# Fitting a nanobody to the helices and tail of a MarR regulator

A site made of helices and loops poses two chemical problems at once. Its nonpolar patches need partners of matching shape, while its charged side chains and exposed backbone groups need hydrogen bonds to replace any water that a binder displaces. Here the target is a DNA-binding MarR family transcriptional regulator from Actinomycetes, and the binder is a nanobody.

Target sequence: MSTGPRPASAAFLLMALGRRVREEVEGALKDEGIAMRHLSALGHLAPHPGLSYSELARRAGVTPQSMQSTLAALEARGAVARDTDPGRGRTAELHVTTEGARLRRVGTDIITGIDERLRARLDDATYGTLTEALSTLFREDP

Starting nanobody: QVQLVESGGGLVQAGGSLRLSCAASGSSGEIIQEGWYRQAPGKQRELVAAIFMWGIITYADSVKGRFTLSRDNAKNTVYLQMNSLKPEDTAVYYCNVIARWGYWGQGTQVTVSS

Structure prediction before any mutation:
């Protein structure tokens, strides 16, 4: 015998909340003139300057052509740069600049801000239970 | 399908260091999170350190300043450098990757003696 309100569909709630969070992230990044793919490229490049487009693409799970386009856009806005001293006949290595590092911080601040808002709306214990439950759902299917 | 193999655990005296390695094989697509969890006897499994999308790194409060998470992208391997080890760090350490699905290694024992 049910004595409480029936819960809404968890699947539909996850779809709706996931869309809302994604839209907030994408909107905030659009204000900086970038998308999630740009932050992904910066994140893979920052610890290992000089990786080829092919290696970066593989790590980011995108095509080499897509990664090349993303990196070109980042270079055009000064977020990545080639080495200041490329040798003759060598391909200049890419690295994340001060502006690229700022964009990475923008991405971190957006995610942290969303998490802080979620924590504030729930409380610390409920927020912890939520993140644990979400992590559990990624475990291998029984 | 992704396979994760941990190594580097063992017995060490308090104040010592260990470096754990997690070598990944297989294909996962875009990775959301990768890092390390641990489970001490009688306790729940807890996050130790993780790298999230865009290179955001988070550490548990109990290990900040002592543990360092890093990645060797060429070897597809994640490392956990554990310094200034304490007896309370004794646990089974599990490598974890979350993409479309979550994957776990088999675990490696770390024992820190007084």
């Amino acid at each position: 015998m049910s004595t409480g309100p029936r819960p809404a569909s968890a699947a539909f709630l996850l779809m709706a909340l996931g869309r809302r969070v994604r839209e907030e992230v994408e909107g905030a990044l659009k204000d900086e003139g970038i998308a999630m793919r740009h932050l992904s490229a910066l994140g893979h490049l920052a610890p290992h300057p000089g990786l080829s487009y092919s290696e970066l693409a593989r790590r980011a799970g995108v095509t080499p052509q897509s990664m090349q386009s993303t990196l070109a856009a980042l270079e055009a806005r000064g977020a990545v740069a080639r080495d200041t001293d490329p040798g003759r006949g060598r391909t200049a290595e890419l690295h994340v600049t001060t502006e690229g590092a700022r964009l990475r911080r923008v991405g971190t601040d957006i995610i942290t801000g969303i998490d802080e808002r979620l924590r504030a709306r729930l409380d610390d214990a409920t927020y912890g239970t939520l993140t644990e439950a979400l992590s559990t759902l990624f475990r291998e299917d029984p | 399908q992704v396979q994760l193999v941990e190594s580097g655990g063992g017995l060490v005296q308090a104040g010592g260091s260990l470096r754990l390695s997690c070598a990944a094989s297989g294909s996962s697509g875009e990775i959301i999170q990768e890092g390390w969890y641990r489970q001490a006897p009688g306790k729940q499994r807890e996050l130790v350190a993780a790298i999230f999308m865009w290179g955001i790194i988070t550490y548990a409060d109990s290990v900040k300043g002592r543990f360092t998470l890093s990645r060797d992208n060429a070897k597809n391997t994640v490392y956990l450098q554990m310094n200034s080890l304490k007896p309370e760090d004794t646990a089974v350490y599990y490598c974890n990757v979350i993409a479309r699905w979550g994957y776990w290694g088999q675990g490696t024992q770390v024992t820190v003696s007084s």

All structures and effects described here come from computed predictions of the complex, not from measurements. Residues are numbered sequentially along each chain, without an antibody numbering scheme.

In the starting model, W54 of the binder's CDR2 lies against target V25, M36, L39, S40, G107 and I111, and binder I56 rests on target T108 and I111. Near the target's C-terminus, F138 is met by I32 of CDR1 and I98 of CDR3, and forms a backbone hydrogen bond with binder G102. Framework residues R71 and N73 reach target H48 and R59, respectively. Each variant is compared with the parent, meaning the best design up to that point.

## 1. Q33L/W101Y

This pair is predicted to be deleterious. In the parent, Q33 of CDR1 has no steady target contact, and W101 of CDR3 only brushes target F138, R139 and D141. The variant cannot be placed confidently, so it is unclear whether the loss of a polar amide or the smaller aromatic ring is responsible. The starting design remains the parent.

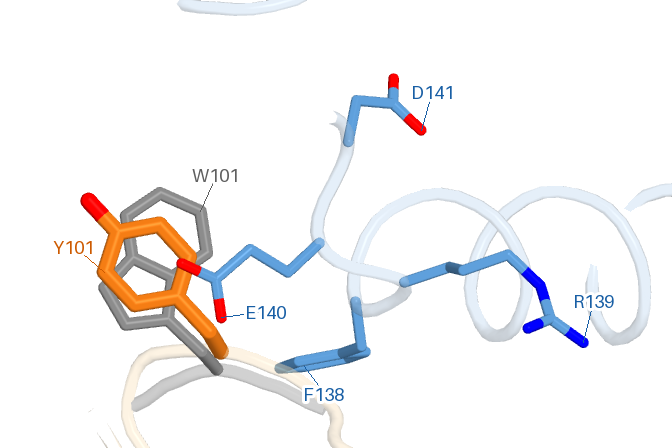
W101Y near target F138, R139, E140 and D141, with the old side chain gray, the new one orange and target residues blue. These views use one predicted model apiece and draw its polar contacts as dashes; the text counts only contacts that most of the models share.

## 2. F52L

F52L comes out ahead in the prediction. Neither phenylalanine nor leucine at this CDR2 position touches the target steadily, so contacts do not explain the gain. A smaller nonpolar side chain may help the loop bearing W54 to settle. L52 is carried forward.

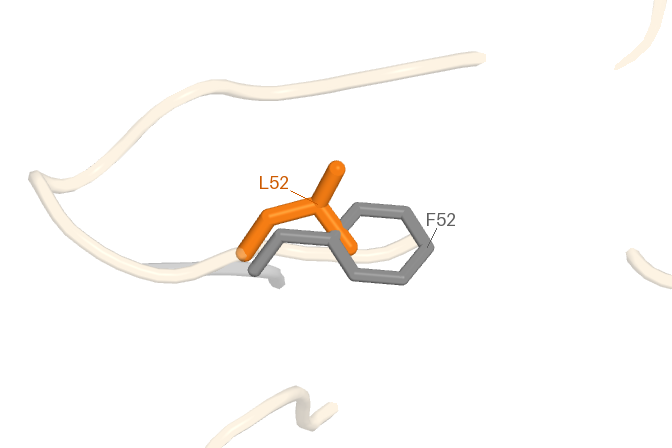
F52L, with no target residue close enough to be drawn.

## 3. S28I/G55N/Y103W

Together these edits are predicted to be beneficial. In CDR2, N55 keeps glycine's backbone hydrogen bond to target R104, and also packs on target G43 and hydrogen-bonds to its backbone. A short amide suits a target glycine, whose main chain is unshielded. In CDR3, Y103 only grazes target E140, whereas W103, with its indole NH donor, hydrogen-bonds to it. Position 28 in CDR1 makes no steady contact either way.

The new bonds plausibly explain the gain, although no edit is tested alone. All three enter the parent.

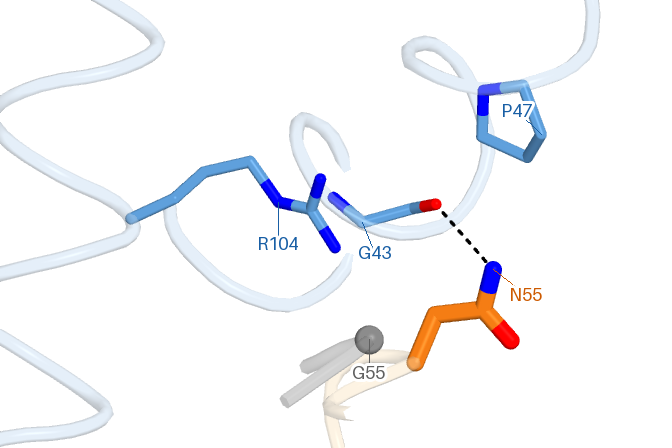
G55N beside target G43, P47 and R104.

## 4. L52N/W54F/N55G

This CDR2 variant falls far behind in the prediction, and no reliable pose emerges. It makes the noncontacting position 52 polar, shrinks the ring that spans the target's helical patch, and removes the amide that bonds to target G43. Glycine at 55 is compatible with the starting complex, so suspicion falls more on the other two edits. The parent is unchanged.

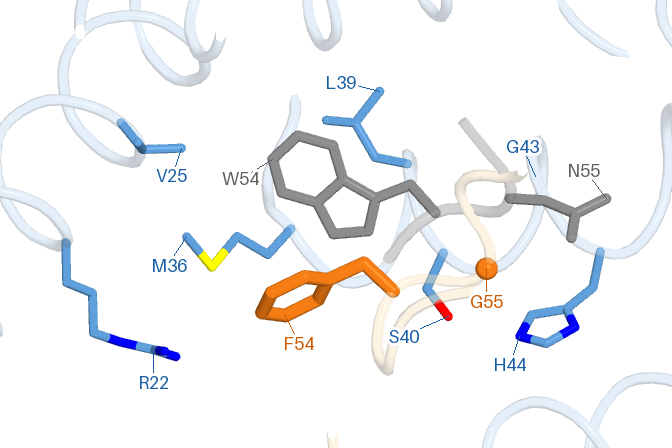
W54F and N55G near target V25, M36, L39, S40 and G43.

## 5. I56H/I98P

The pair is predicted to be strongly deleterious and is discarded. In the parent, I56 rests on target T108 and I98 on target F138. Histidine brings a polar ring to the first contact, while proline removes a backbone NH and constrains the base of CDR3. Either could be disruptive, but the variant's placement is too uncertain to say.

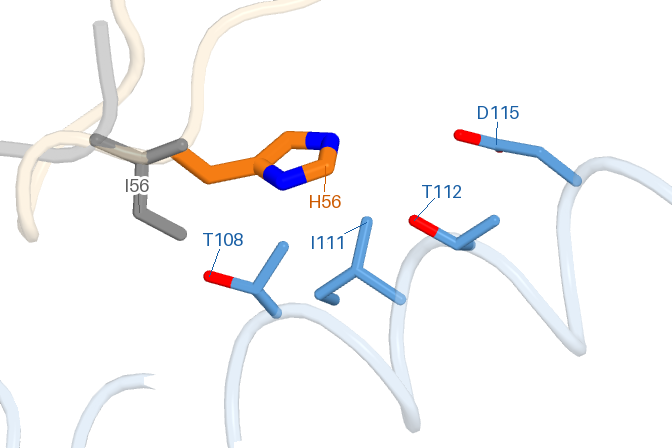
I56H near target T108, I111, T112 and D115.

## 6. I56V/R100Q

These edits also come out far behind, and neither is kept. V56 still packs on target T108, and Q100 in CDR3 skims target F138 just as arginine does. The contacts therefore leave the loss unexplained. The missing methyl group may loosen the fit, or the missing positive charge may matter near the target's acidic tail.

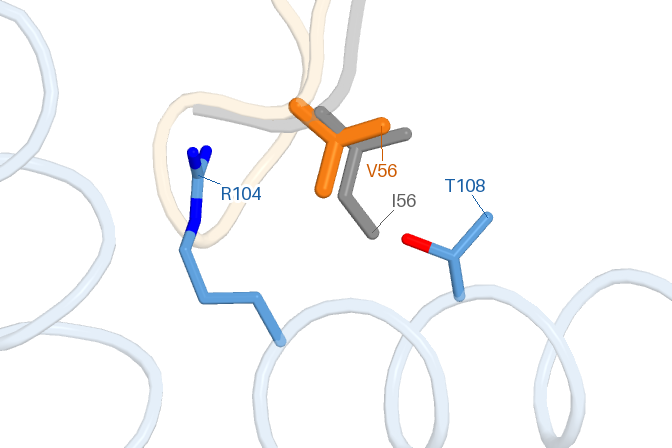
I56V beside target R104 and T108.

## 7. I32V/N55Y/G102D

A strongly deleterious effect is predicted, with no dependable pose, so the parent stays. Valine shortens a side chain that packs on target F138, and tyrosine replaces the compact amide at target G43 with a bulky ring. Aspartate replaces the glycine bonded to the F138 backbone, adding negative charge to a loop that meets target E140. The three possible costs cannot be separated.

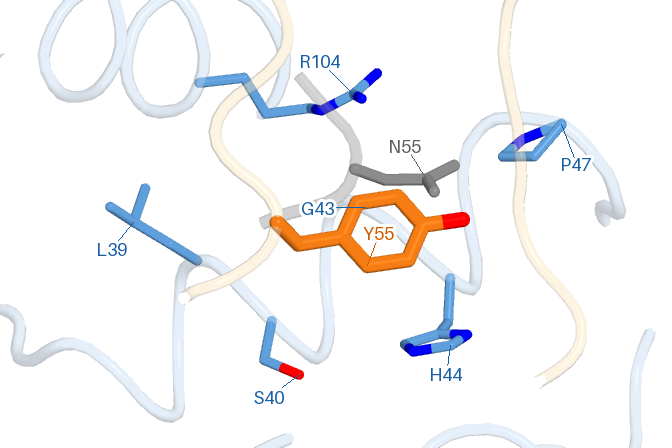
N55Y near target L39, S40, G43, H44, P47 and R104.

## 8. E30I/I31T

This CDR1 pair is predicted to be beneficial. E30 has no steady partner, whereas I30 packs against G61 in a target loop. A nonpolar side chain can cover such a surface without the cost of stripping water from a carboxylate. Position 31 lacks steady contact before and after, although threonine may be more comfortable in solvent. The new packing is the likelier explanation, but the edits are tested only together, and both are carried forward.

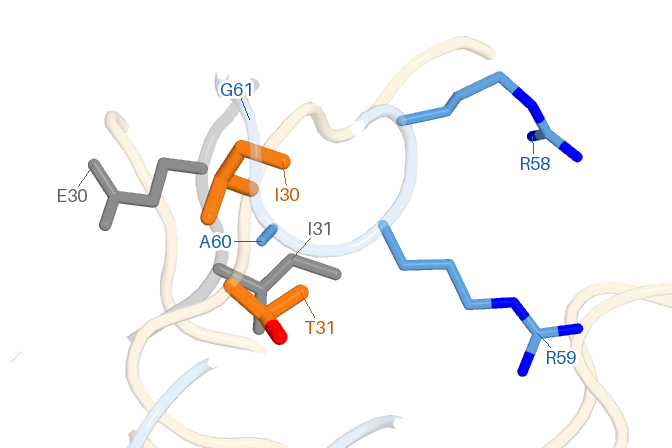
E30I and I31T near target R58, R59, A60 and G61.

## 9. I30N/I56A/A99N

The prediction puts this variant far behind. N30 only brushes target R59, A60 and G61, and A56 scarcely reaches target T108, so both isoleucines' packing is lost. N99 in CDR3, like alanine, merely grazes target F138.

Elsewhere, binder W54 loses target V25, and the hydrogen bonds from N55 to target R104 and from W103 to target E140 disappear. Binder Y37 and I98 gain contact with target S135, and W101 with target P142. The interface appears to shift, and the new contacts seem not to compensate. The parent is retained.

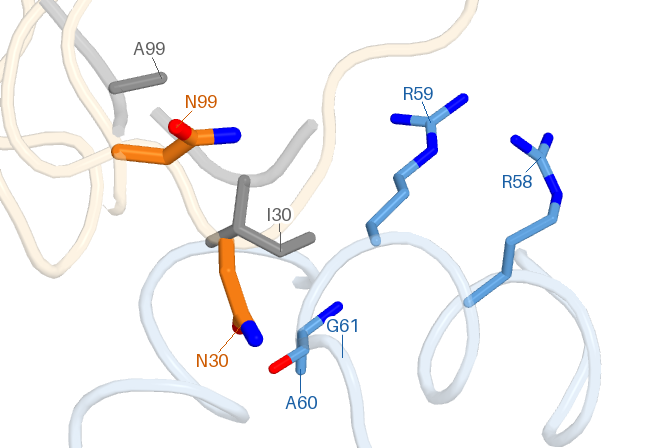
I30N and A99N, with target R58, R59, A60 and G61 drawn.

## 10. G102K

G102K is predicted to be deleterious. Lysine packs on target F138 and hydrogen-bonds to the backbone of target S135, but the main-chain bond moves from F138 to target R139. Binder W103 likewise trades target E140 for D141, and W101 gains packing on target D141 and P142.

The target's tail seems to slip by one residue along CDR3. Glycine may permit a better backbone arrangement, even though lysine offers more contact. G102 stays.

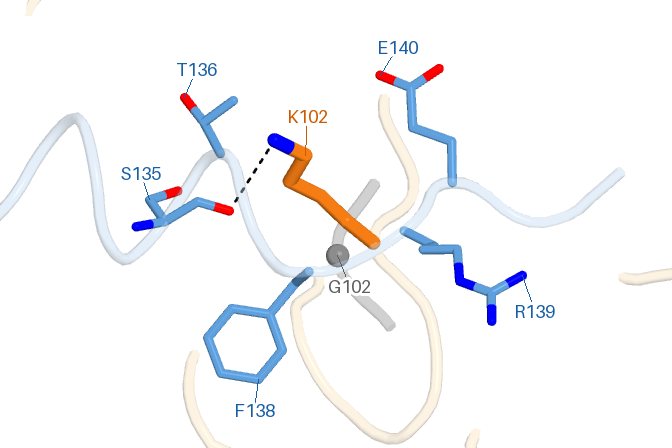
G102K beside target S135, T136, F138, R139 and E140.

## 11. I32L/I56R

This pair comes out far behind and cannot be positioned with confidence. Leucine preserves the nonpolar character that meets target F138 but moves the branch point. Arginine puts a long cation where isoleucine packs on target T108, close to the like charge of target R104. That looks the harsher change, but neither is isolated, and neither is kept.

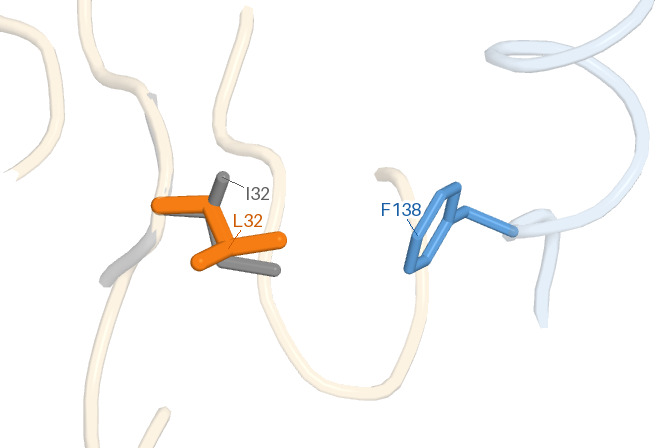
I32L beside target F138, with the variant superimposed on the parent's pose.

## 12. I98V/G102N

These CDR3 edits are predicted to be strongly deleterious. V98 still packs on target F138. N102 keeps the backbone bond to F138, packs on it and adds a hydrogen bond to the backbone of target S135, while binder I56 regains target I111.

The contacts do not account for the loss. Any side chain at 102 may strain the loop, which would fit the lysine and aspartate variants too, but the shorter V98 could also be responsible. The parent stands.

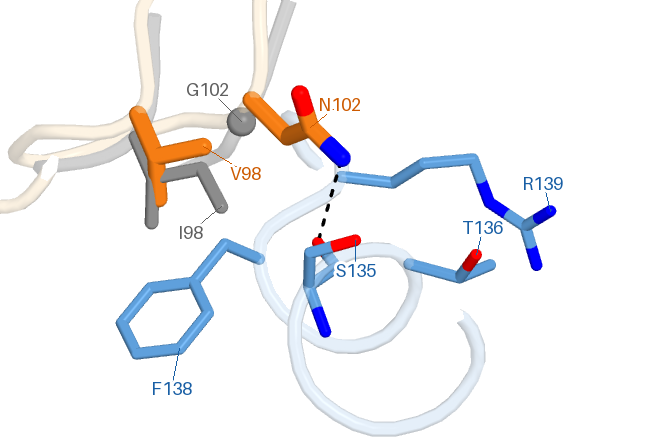
G102N and I98V near target S135, T136, F138 and R139.

## 13. W54R

Alone, W54R is predicted to be strongly deleterious, and no convincing pose remains. The parent's indole covers a largely nonpolar patch that includes target V25, M36, L39 and I111. Arginine would probably bury a charge there while supplying much less flat, nonpolar surface. W54 is retained.

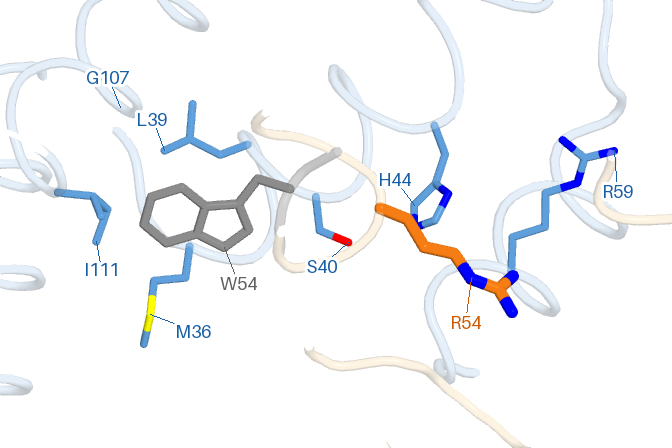
W54R near target M36, L39, S40, G107 and I111, with the variant superimposed on the parent's pose.

## 14. L52N/W54F

This variant lands far behind in the prediction and is set aside. F54 still packs on target M36 and S40 but loses V25, L39, G107 and I111. Binder N52 only grazes target I111, and N55 gains packing on target H44.

A single ring appears too small to span the patch, although a polar residue at 52 may contribute. Because N55 is present here, these two edits could be enough to explain the loss in variant 4.

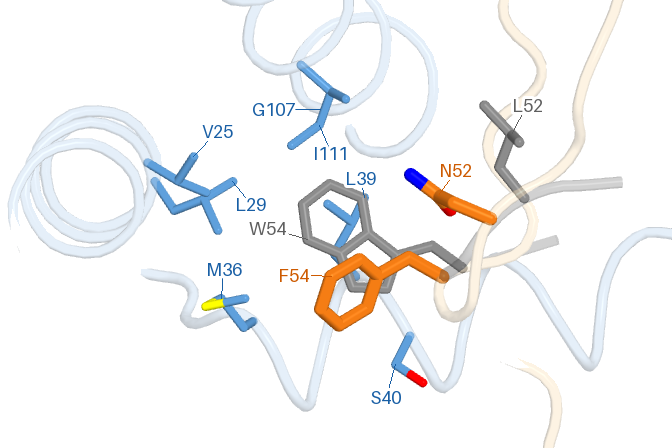
W54F and L52N near target V25, L29, M36, L39, S40, G107 and I111.

## 15. A99L

A99L is predicted to be strongly deleterious and is not adopted. Leucine touches target F138 as lightly as alanine does, while binder W103 exchanges its hydrogen bond to target E140 for simple packing. The same bond is lost in the variant containing A99N, which suggests that larger side chains at 99 disturb CDR3 indirectly.

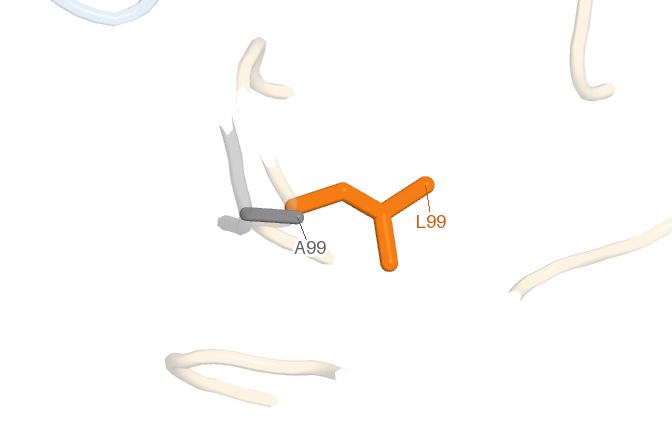
A99L, with no target residue near enough to be drawn.

## What the predictions favor

The best design is variant 8, which carries S28I/E30I/I31T/F52L/G55N/Y103W. It comes out far ahead of the start, and its modelled interface is moderately confident.

Final nanobody: QVQLVESGGGLVQAGGSLRLSCAASGSIGITIQEGWYRQAPGKQRELVAAILMWNIITYADSVKGRFTLSRDNAKNTVYLQMNSLKPEDTAVYYCNVIARWGWWGQGTQVTVSS

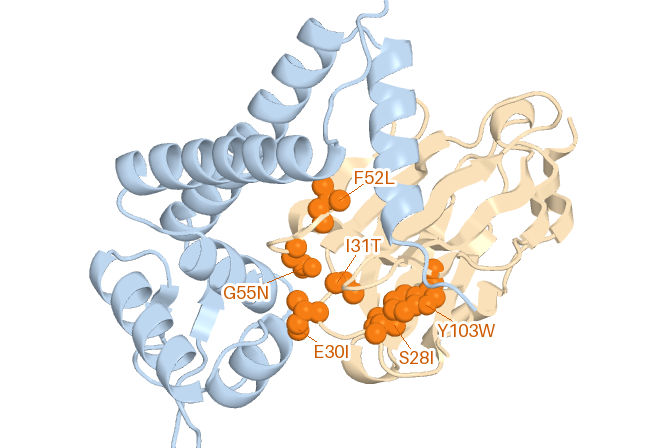
The final complex, with the target pale blue, the binder pale orange and side chains that differ from the start as orange spheres.

On the target's helices, the predictions favor a broad aromatic side chain at binder position 54, with tryptophan spanning target V25, M36, L39 and I111. Around it they favor a compact amide at 55 for the target G43 backbone, isoleucine at 56 against target T108, and leucine at the noncontacting position 52. Isoleucine at 30 covers target G61.

At the target's tail, they favor isoleucines at binder positions 32 and 98 around F138, tryptophan at 101 against R139 and E140, and a hydrogen-bonding tryptophan at 103 for E140. Small residues, A99 and G102, appear to preserve that arrangement.

The preferences for W54, L52, A99 and G102 have support from single edits, while the rest are inferred from combinations. The predictions argue against charge or a smaller ring at 54, against shortening the packing isoleucines or making them polar, and against added bulk at 99 or 102, even when it creates new contacts.